# Shaping a minibinder against a putative restriction endonuclease domain-containing protein from Cyanophyceae

Target sequence: MVAATYKWSIDKWHELVDSGVLEGQKVELLEGDIVEMSPEGIEHSFTNESIVIYLRNKLSGLAHVREGHPITLDNSEPEPDIAIVRLPLANYRTHHPYAEDIYWLIEVSQRTLKKDLEEKVMTYARNGISEYWVIDLKNKKLIIHTQPSQDKYLQIVEYQSGIVKPQAFANIEIAIDNLLLY

Starting minibinder, 74 residues: SMLTKSEVGKILLDLILKAQNNGDPKENKEALIKLLKEYKGKTPTKEFEKIAKDMMKIMSDMQEGLEVTMEEVN

The two are predicted to dock like this:
Amino acid sequence: MVAATYKWSIDKWHELVDSGVLEGQKVELLEGDIVEMSPEGIEHSFTNESIVIYLRNKLSGLAHVREGHPITLDNSEPEPDIAIVRLPLANYRTHHPYAEDIYWLIEVSQRTLKKDLEEKVMTYARNGISEYWVIDLKNKKLIIHTQPSQDKYLQIVEYQSGIVKPQAFANIEIAIDNLLLY
Amino acid sequence: SMLTKSEVGKILLDLILKAQNNGDPKENKEALIKLLKEYKGKTPTKEFEKIAKDMMKIMSDMQEGLEVTMEEVN
Repeated sequence: MVAATYKWSIDKWHELVDSGVLEGQKVELLEGDIVEMSPEGIEHSFTNESIVIYLRNKLSGLAHVREGHPITLDNSEPEPDIAIVRLPLANYRTHHPYAEDIYWLIEVSQRTLKKDLEEKVMTYARNGISEYWVIDLKNKKLIIHTQPSQDKYLQIVEYQSGIVKPQAFANIEIAIDNLLLY
Repeated sequence: SMLTKSEVGKILLDLILKAQNNGDPKENKEALIKLLKEYKGKTPTKEFEKIAKDMMKIMSDMQEGLEVTMEEVN
């Protein structure tokens, strides 16, 4: 018989963060577990910054584009690479974006880390994140997850080129060549 | 030898991760006491007491039966 692992609630996690004990550590909370974040490589950081610049231009006046900041979900507070969230910015003076504040999330992945990517897909779907994009740097493709249902997305489509439109902004065209830079 | 603030933070995170993942509470207790004894002489007393109390509470909340007192650190 195995003893239960300790699970952090959002409230206890915020107390831990506010205590300063974790200052300087790159960590996030996933499904009640503290998880270390991987160091950012050159291709990841260039891609991430380029996409943020591109999307801020495309979504000017429509959404706020967050780069590497937490979102607050049930029993999780991940730091997605990019979060496209509701205006105004002032909403986030007292809390990180909740699921209802999020139009869609983007992760830039240099490796297909099956555990981390599978866990984040499950977490985002479970919390009702309506649209989730993975930029797969290794395989040079965009993976779009939509229609969250329980622990998974019912629709997953891969693209290597062309134009896509996010569900939240049907009149916004996003050129995949501006996302897949390697 | 002398620990920097960054090195203390890494050791604290390691202890938290071990406790989260059912690490041995006796080993975690001994490691926490050792860290706090070494840190005590290298920070102002008020700052040390805050960090020590916070870590003692965090670790006791995470692992049943893990309690460290200021007397054990002194």

The site combines hydrophobic target residues (Y6, W8, L16, V21, L22, V27 and I34) with charged ones (K12, E15, E23, D33 and E36). The binder meets it with helix 1, the following loop and helix 3. All structures and outcomes here are computed, and each verdict on binding comes from a prediction about the interface, not a measurement.

Each trial mutates the running best, initially the starting design. Residues belong to the binder unless marked as the target's.

## Helices 1 and 3 across the site

Q: What does I16F/D61N/M62F, spanning helices 1 and 3, do to the starting design?

A: The variant scores far below it. Originally, I16 grazes a hydrophobic patch around target W8, D61 lies near target K12, and M62 rests against target Y6 and W8. The variant cannot be placed reliably, so its contacts are unknown. The rigid phenylalanine rings may crowd the site, but no single mutation can be blamed.

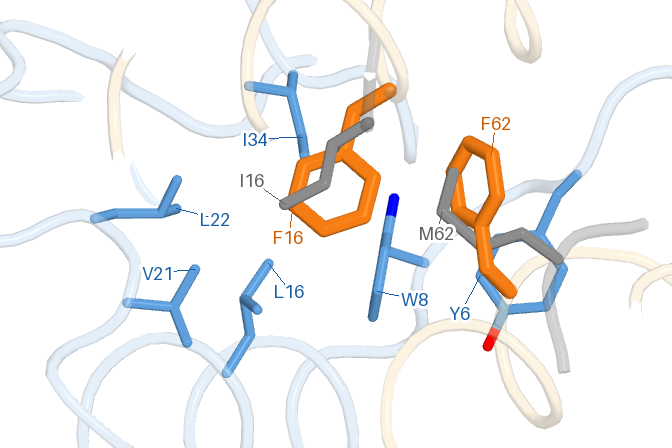
I16F and M62F with target Y6, W8, L16 and I34; old side chains are gray, new ones orange and target residues blue. Only one of the repeated predictions is pictured each time, with dashes for its possible hydrogen bonds; the description keeps to bonds found in a majority of the models.

Q: How does the charge reversal D61K in helix 3 fare?

A: It is predicted to bind far more weakly. The aspartate lightly contacts target Y6 and K12, whereas the lysine puts a positive charge beside that same K12. Repulsion is a likely cause, and a new backbone hydrogen bond from S6 to target Q25 does not make up the loss.

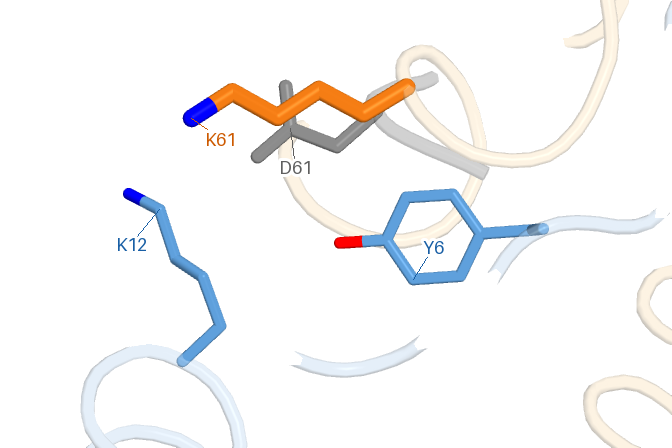
D61K with target Y6 and K12.

Q: What happens with Q20M in helix 1 plus K50R/I58K in helix 3?

A: The combination underperforms severely in silico. Beforehand, Q20 hydrogen-bonds to the backbone of target I34, K50 skims target S19, and I58 sits against target L16. No dependable arrangement emerges for the variant. Losing the glutamine amide and bringing a charge to a hydrophobic contact could both contribute.

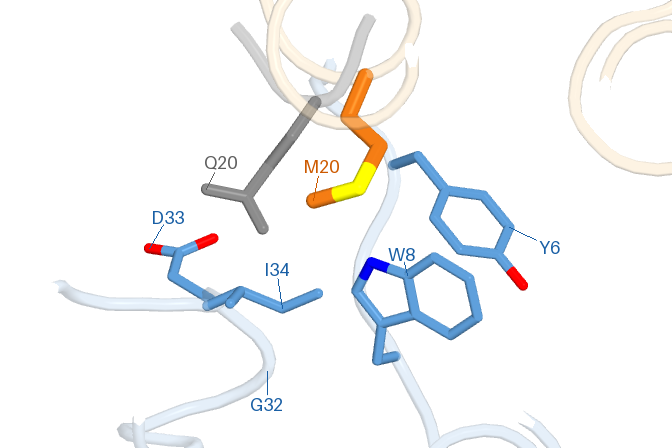
Q20M with target Y6, W8, D33 and I34.

Q: Does G9Q, which adds a side chain to helix 1, change the prediction?

A: It scores about level with the starting design and is not kept. Glycine only brushes target V21 and Q25. Glutamine lies against target E23 and hydrogen-bonds to the backbone of target G20 and E23, while K50 gains a bond to the backbone of target S19. These bonds may merely repay the cost of displacing water.

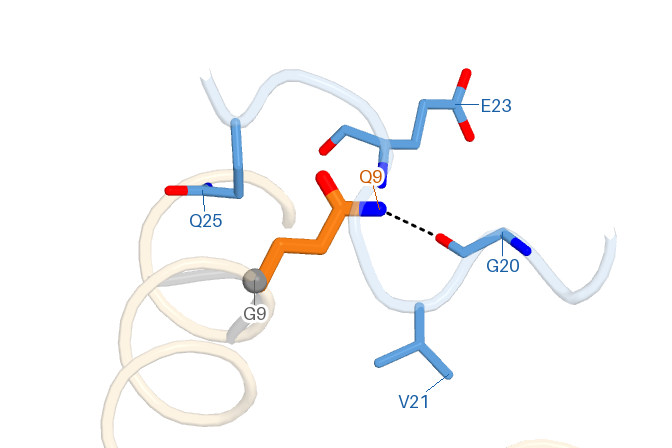
G9Q with target G20, V21, E23 and Q25.

Q: Where does L12Q/Q20R/K57R, across helices 1 and 3, rank?

A: It scores far below the starting design. The mutations replace a leucine touching target V21 and the glutamine bonded to target I34, while keeping a positive charge at position 57, originally near target K12. The modelled complex is too uncertain to show what the replacements do.

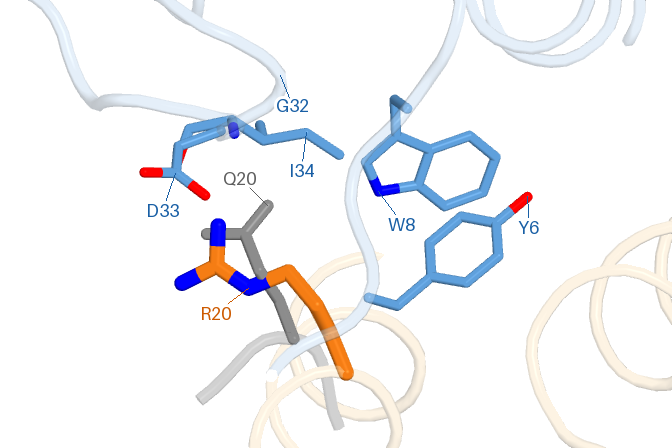
Q20R with target Y6, W8, D33 and I34.

## Helix 1 and the adjoining loop

Q: What is the effect of K10R in helix 1?

A: It is predicted to bind more tightly and becomes the running best. Lysine hardly contacts target Q25, but arginine forms a salt bridge with target E36, plausibly helped by its longer reach and broad charged group. Elsewhere, G23 gains a backbone hydrogen bond with target A4 and K50 bonds to target S19, although D61 now sits near the like-charged target E15.

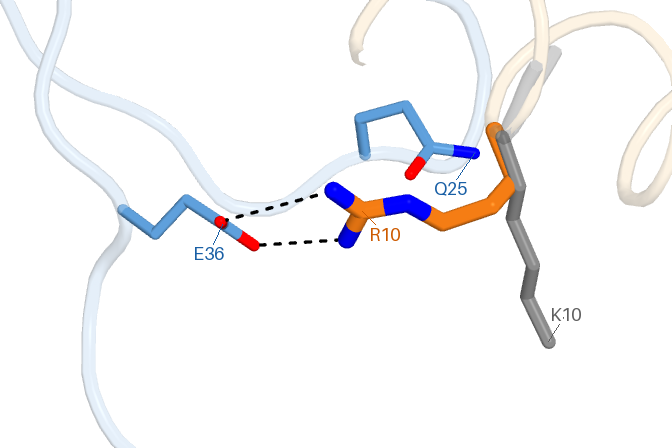
K10R with target Q25 and E36.

Q: With R10 in place, how does the loop mutation G23P perform?

A: It underperforms in silico and is set aside. Proline rests against target A3, but the backbone bond to target A4 disappears, as does the bond from K50 to target S19. Proline restricts the backbone and lacks an amide hydrogen, which may disfavor it in this version of the binder.

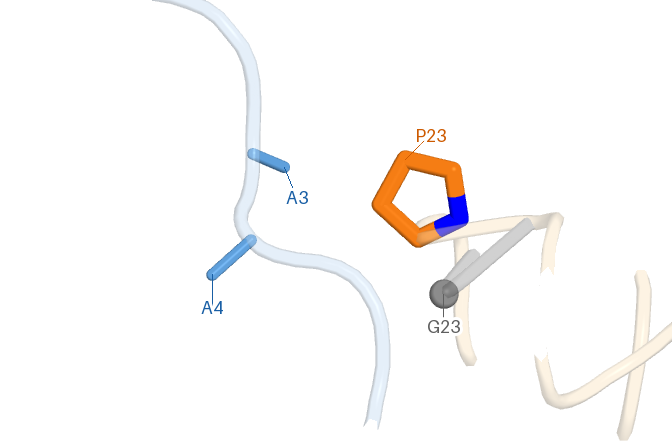
G23P with target A3 and A4.

## The contact helices and helix 2

Q: What comes of I16V/K57R/M62F, in helices 1 and 3?

A: Predicted binding is much weaker. V16 settles against target W8, where isoleucine made light contacts across the patch. R57 loses touch with target K12, and F62 meets target Y6 and W8 as methionine did. The hydrogen bonds of G23 and K50 are lost, suggesting a shifted fit whose source is not isolated.

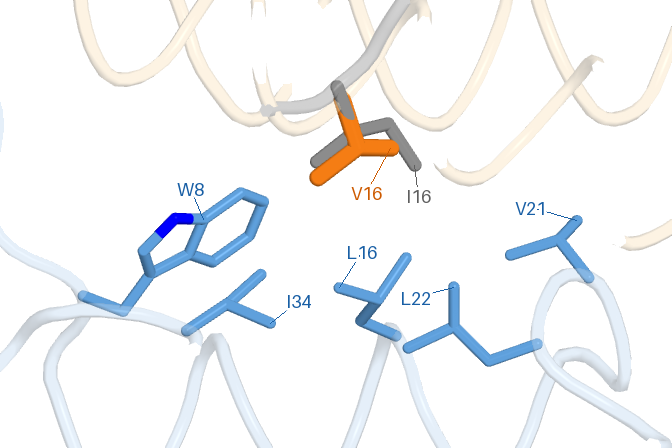
I16V with target W8, L16, V21, L22 and I34.

Q: How does the design respond to L32F in helix 2?

A: It scores far below the running best. Neither side chain keeps contact with the target. I16 gains packing against target L16, but Q20, G23 and K50 lose hydrogen bonds to target Y6, A4 and S19, respectively. In this setting, the larger ring may act indirectly by altering how the helices sit together.

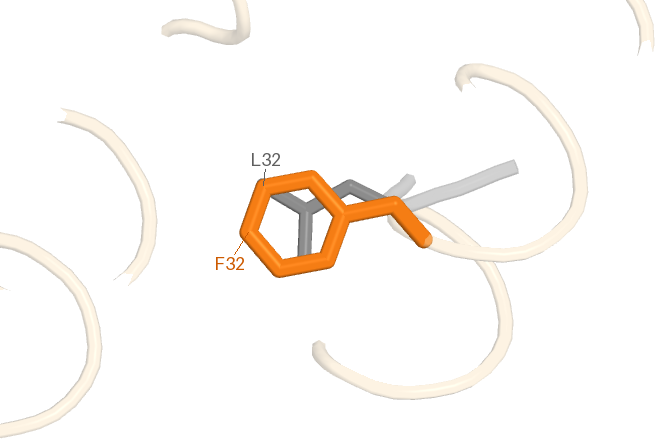
L32F, with no target residue near enough to draw.

Q: What about G9Q/D54L, in helices 1 and 3?

A: The pair is predicted to bind more weakly. Q9 again reaches target E23 and the backbone of target G20, while L54, like the aspartate, only grazes target S19 and V21. L13 loses its packing against target E36, and the G23 and K50 bonds vanish. Those losses may outweigh what glutamine adds.

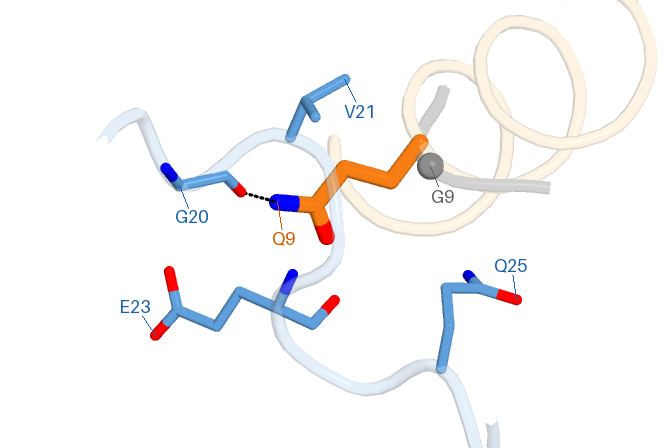
G9Q with target G20, V21, E23 and Q25.

Q: What does L12N/G23P/L32F, spanning helix 1, the loop and helix 2, yield?

A: It outperforms the running best in silico, and all three mutations carry forward alongside R10. N12 keeps leucine's contact with target V21 and adds a hydrogen bond to its backbone. P23 again trades the bond with target A4 for contact with target A3, and F32 stays off the interface. K5, R10 and M55 gain packing against target E23, Q25 and V21, respectively.

G23P and L32F each score lower alone, so their effects appear to depend on context. N12 may make the difference, but it is not tested separately.

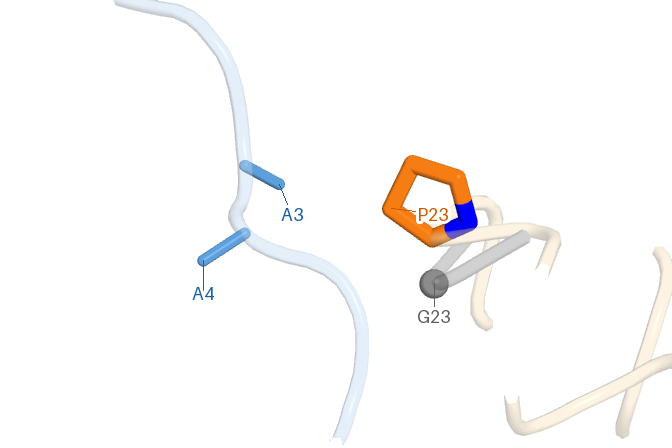
G23P with target A3 and A4.

## Along helices 1 and 2

Q: How does G9H/Q20R in helix 1 compare with the running best?

A: It scores about the same and is not adopted. Unlike glycine, H9 nestles against target V21, L22 and E23 and hydrogen-bonds to the target backbone. R20 gives up glutamine's bonds to target W8 and I34 and forms a salt bridge with target D33, but also approaches the positive target K7. K5 and S6 lose contacts, so gains and losses may cancel.

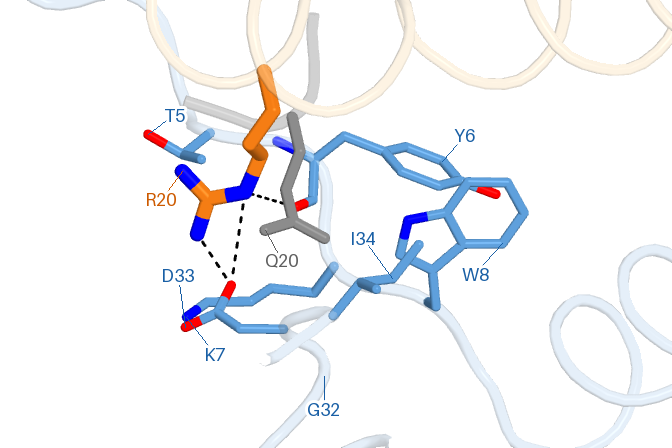
Q20R with target T5, Y6, K7, D33 and I34.

Q: What follows from V8W/R10Y/N12L, all in helix 1?

A: The variant is predicted to bind far more weakly. W8 lacks even valine's faint contact with target V21. Y10 loses the salt bridge to target E36, and L12 still touches target V21 but cannot make asparagine's hydrogen bond. S6 and Q20 also lose backbone bonds, though K5 gains a salt bridge with target E23. The result is consistent with useful roles for R10 and N12, without separating them.

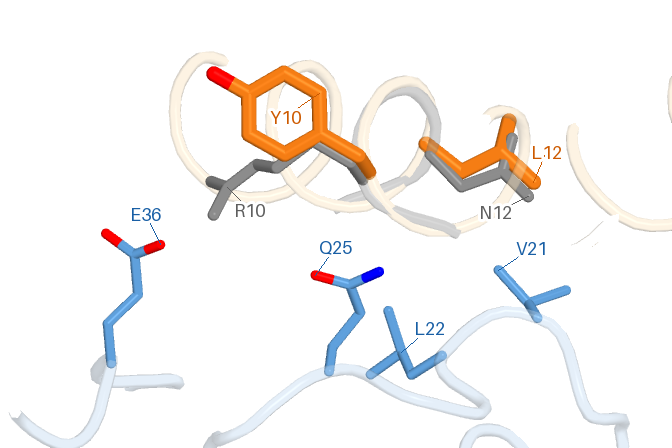
N12L and R10Y with target V21, L22, Q25 and E36.

Q: Does P25V in helix 2 make a difference?

A: Predicted binding is essentially unchanged, and P25 stays. Neither residue has a lasting contact with the target, which may explain the tolerance.

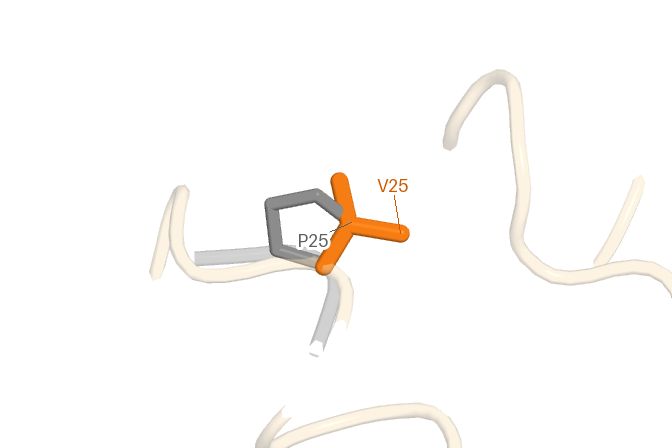
P25V, with no target residue close enough to show.

Q: How does K5Y/R10N/L17M in helix 1 fare?

A: It scores below the running best. Y5 only skims target E23, against which lysine rests, and the short, neutral N10 gives up the salt bridge to target E36. M17 preserves leucine's contacts with target I34 and E36. Removing positive charges beside these glutamates is a plausible cause.

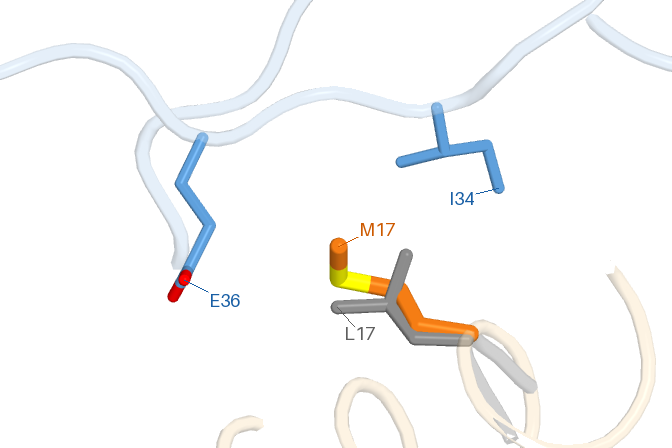
L17M with target I34 and E36.

Q: What is the outcome of I11K/Y39L, in helices 1 and 2?

A: The pair is predicted to bind more tightly and is kept. Neither position holds a contact with the target before or after, so the contacts do not explain the gain.

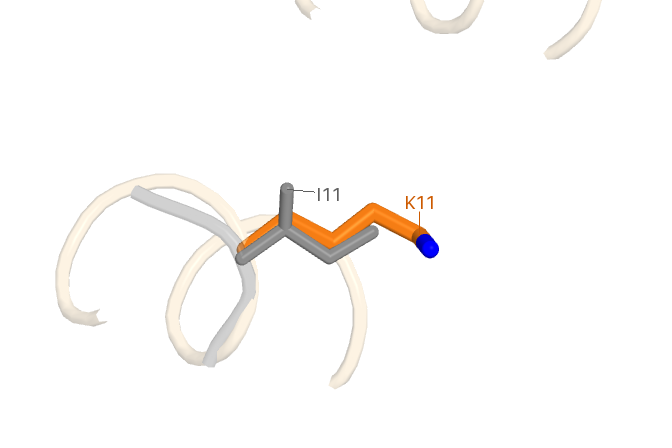
I11K, with no target residue within drawing range.

## The whole interface

The overall best design carries K10R/I11K/L12N/G23P/L32F/Y39L and scores far above the start, with a confidently predicted interface.

Final sequence: SMLTKSEVGRKNLDLILKAQNNPDPKENKEAFIKLLKELKGKTPTKEFEKIAKDMMKIMSDMQEGLEVTMEEVN

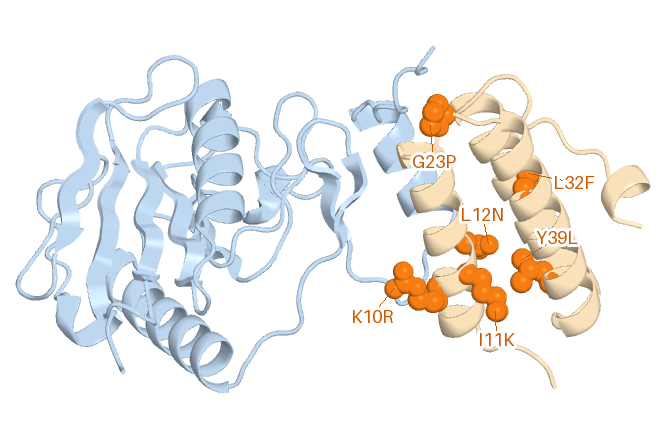
The final complex, with the target pale blue, the binder pale orange and side chains that differ from the start as orange spheres.

The predictions favor a hydrophobic center. L13 and L17 cover target L22, V27 and I34, while M55, I58 and M62 cover target V21, L16, Y6 and W8. Every trial altering I16, I58 or M62 scores far lower, though each includes other mutations.

Around that center, they favor matched charges and hydrogen bonds to the target backbone. The clearest evidence supports arginine at 10, facing target E36, and aspartate over lysine at 61, which forms a salt bridge with target K12 in the final model. The amides of N12 and Q20 bond to the backbone of target V21 and I34, although their support comes from combined mutations.

The predictions argue against lysine at 61 and against combinations that remove R10 or put phenylalanine at 62, and they show no gain from enlarging G9. P23 and F32 are favored only together with N12, and K11 and L39 are tested only as a pair, so each group is best carried over intact.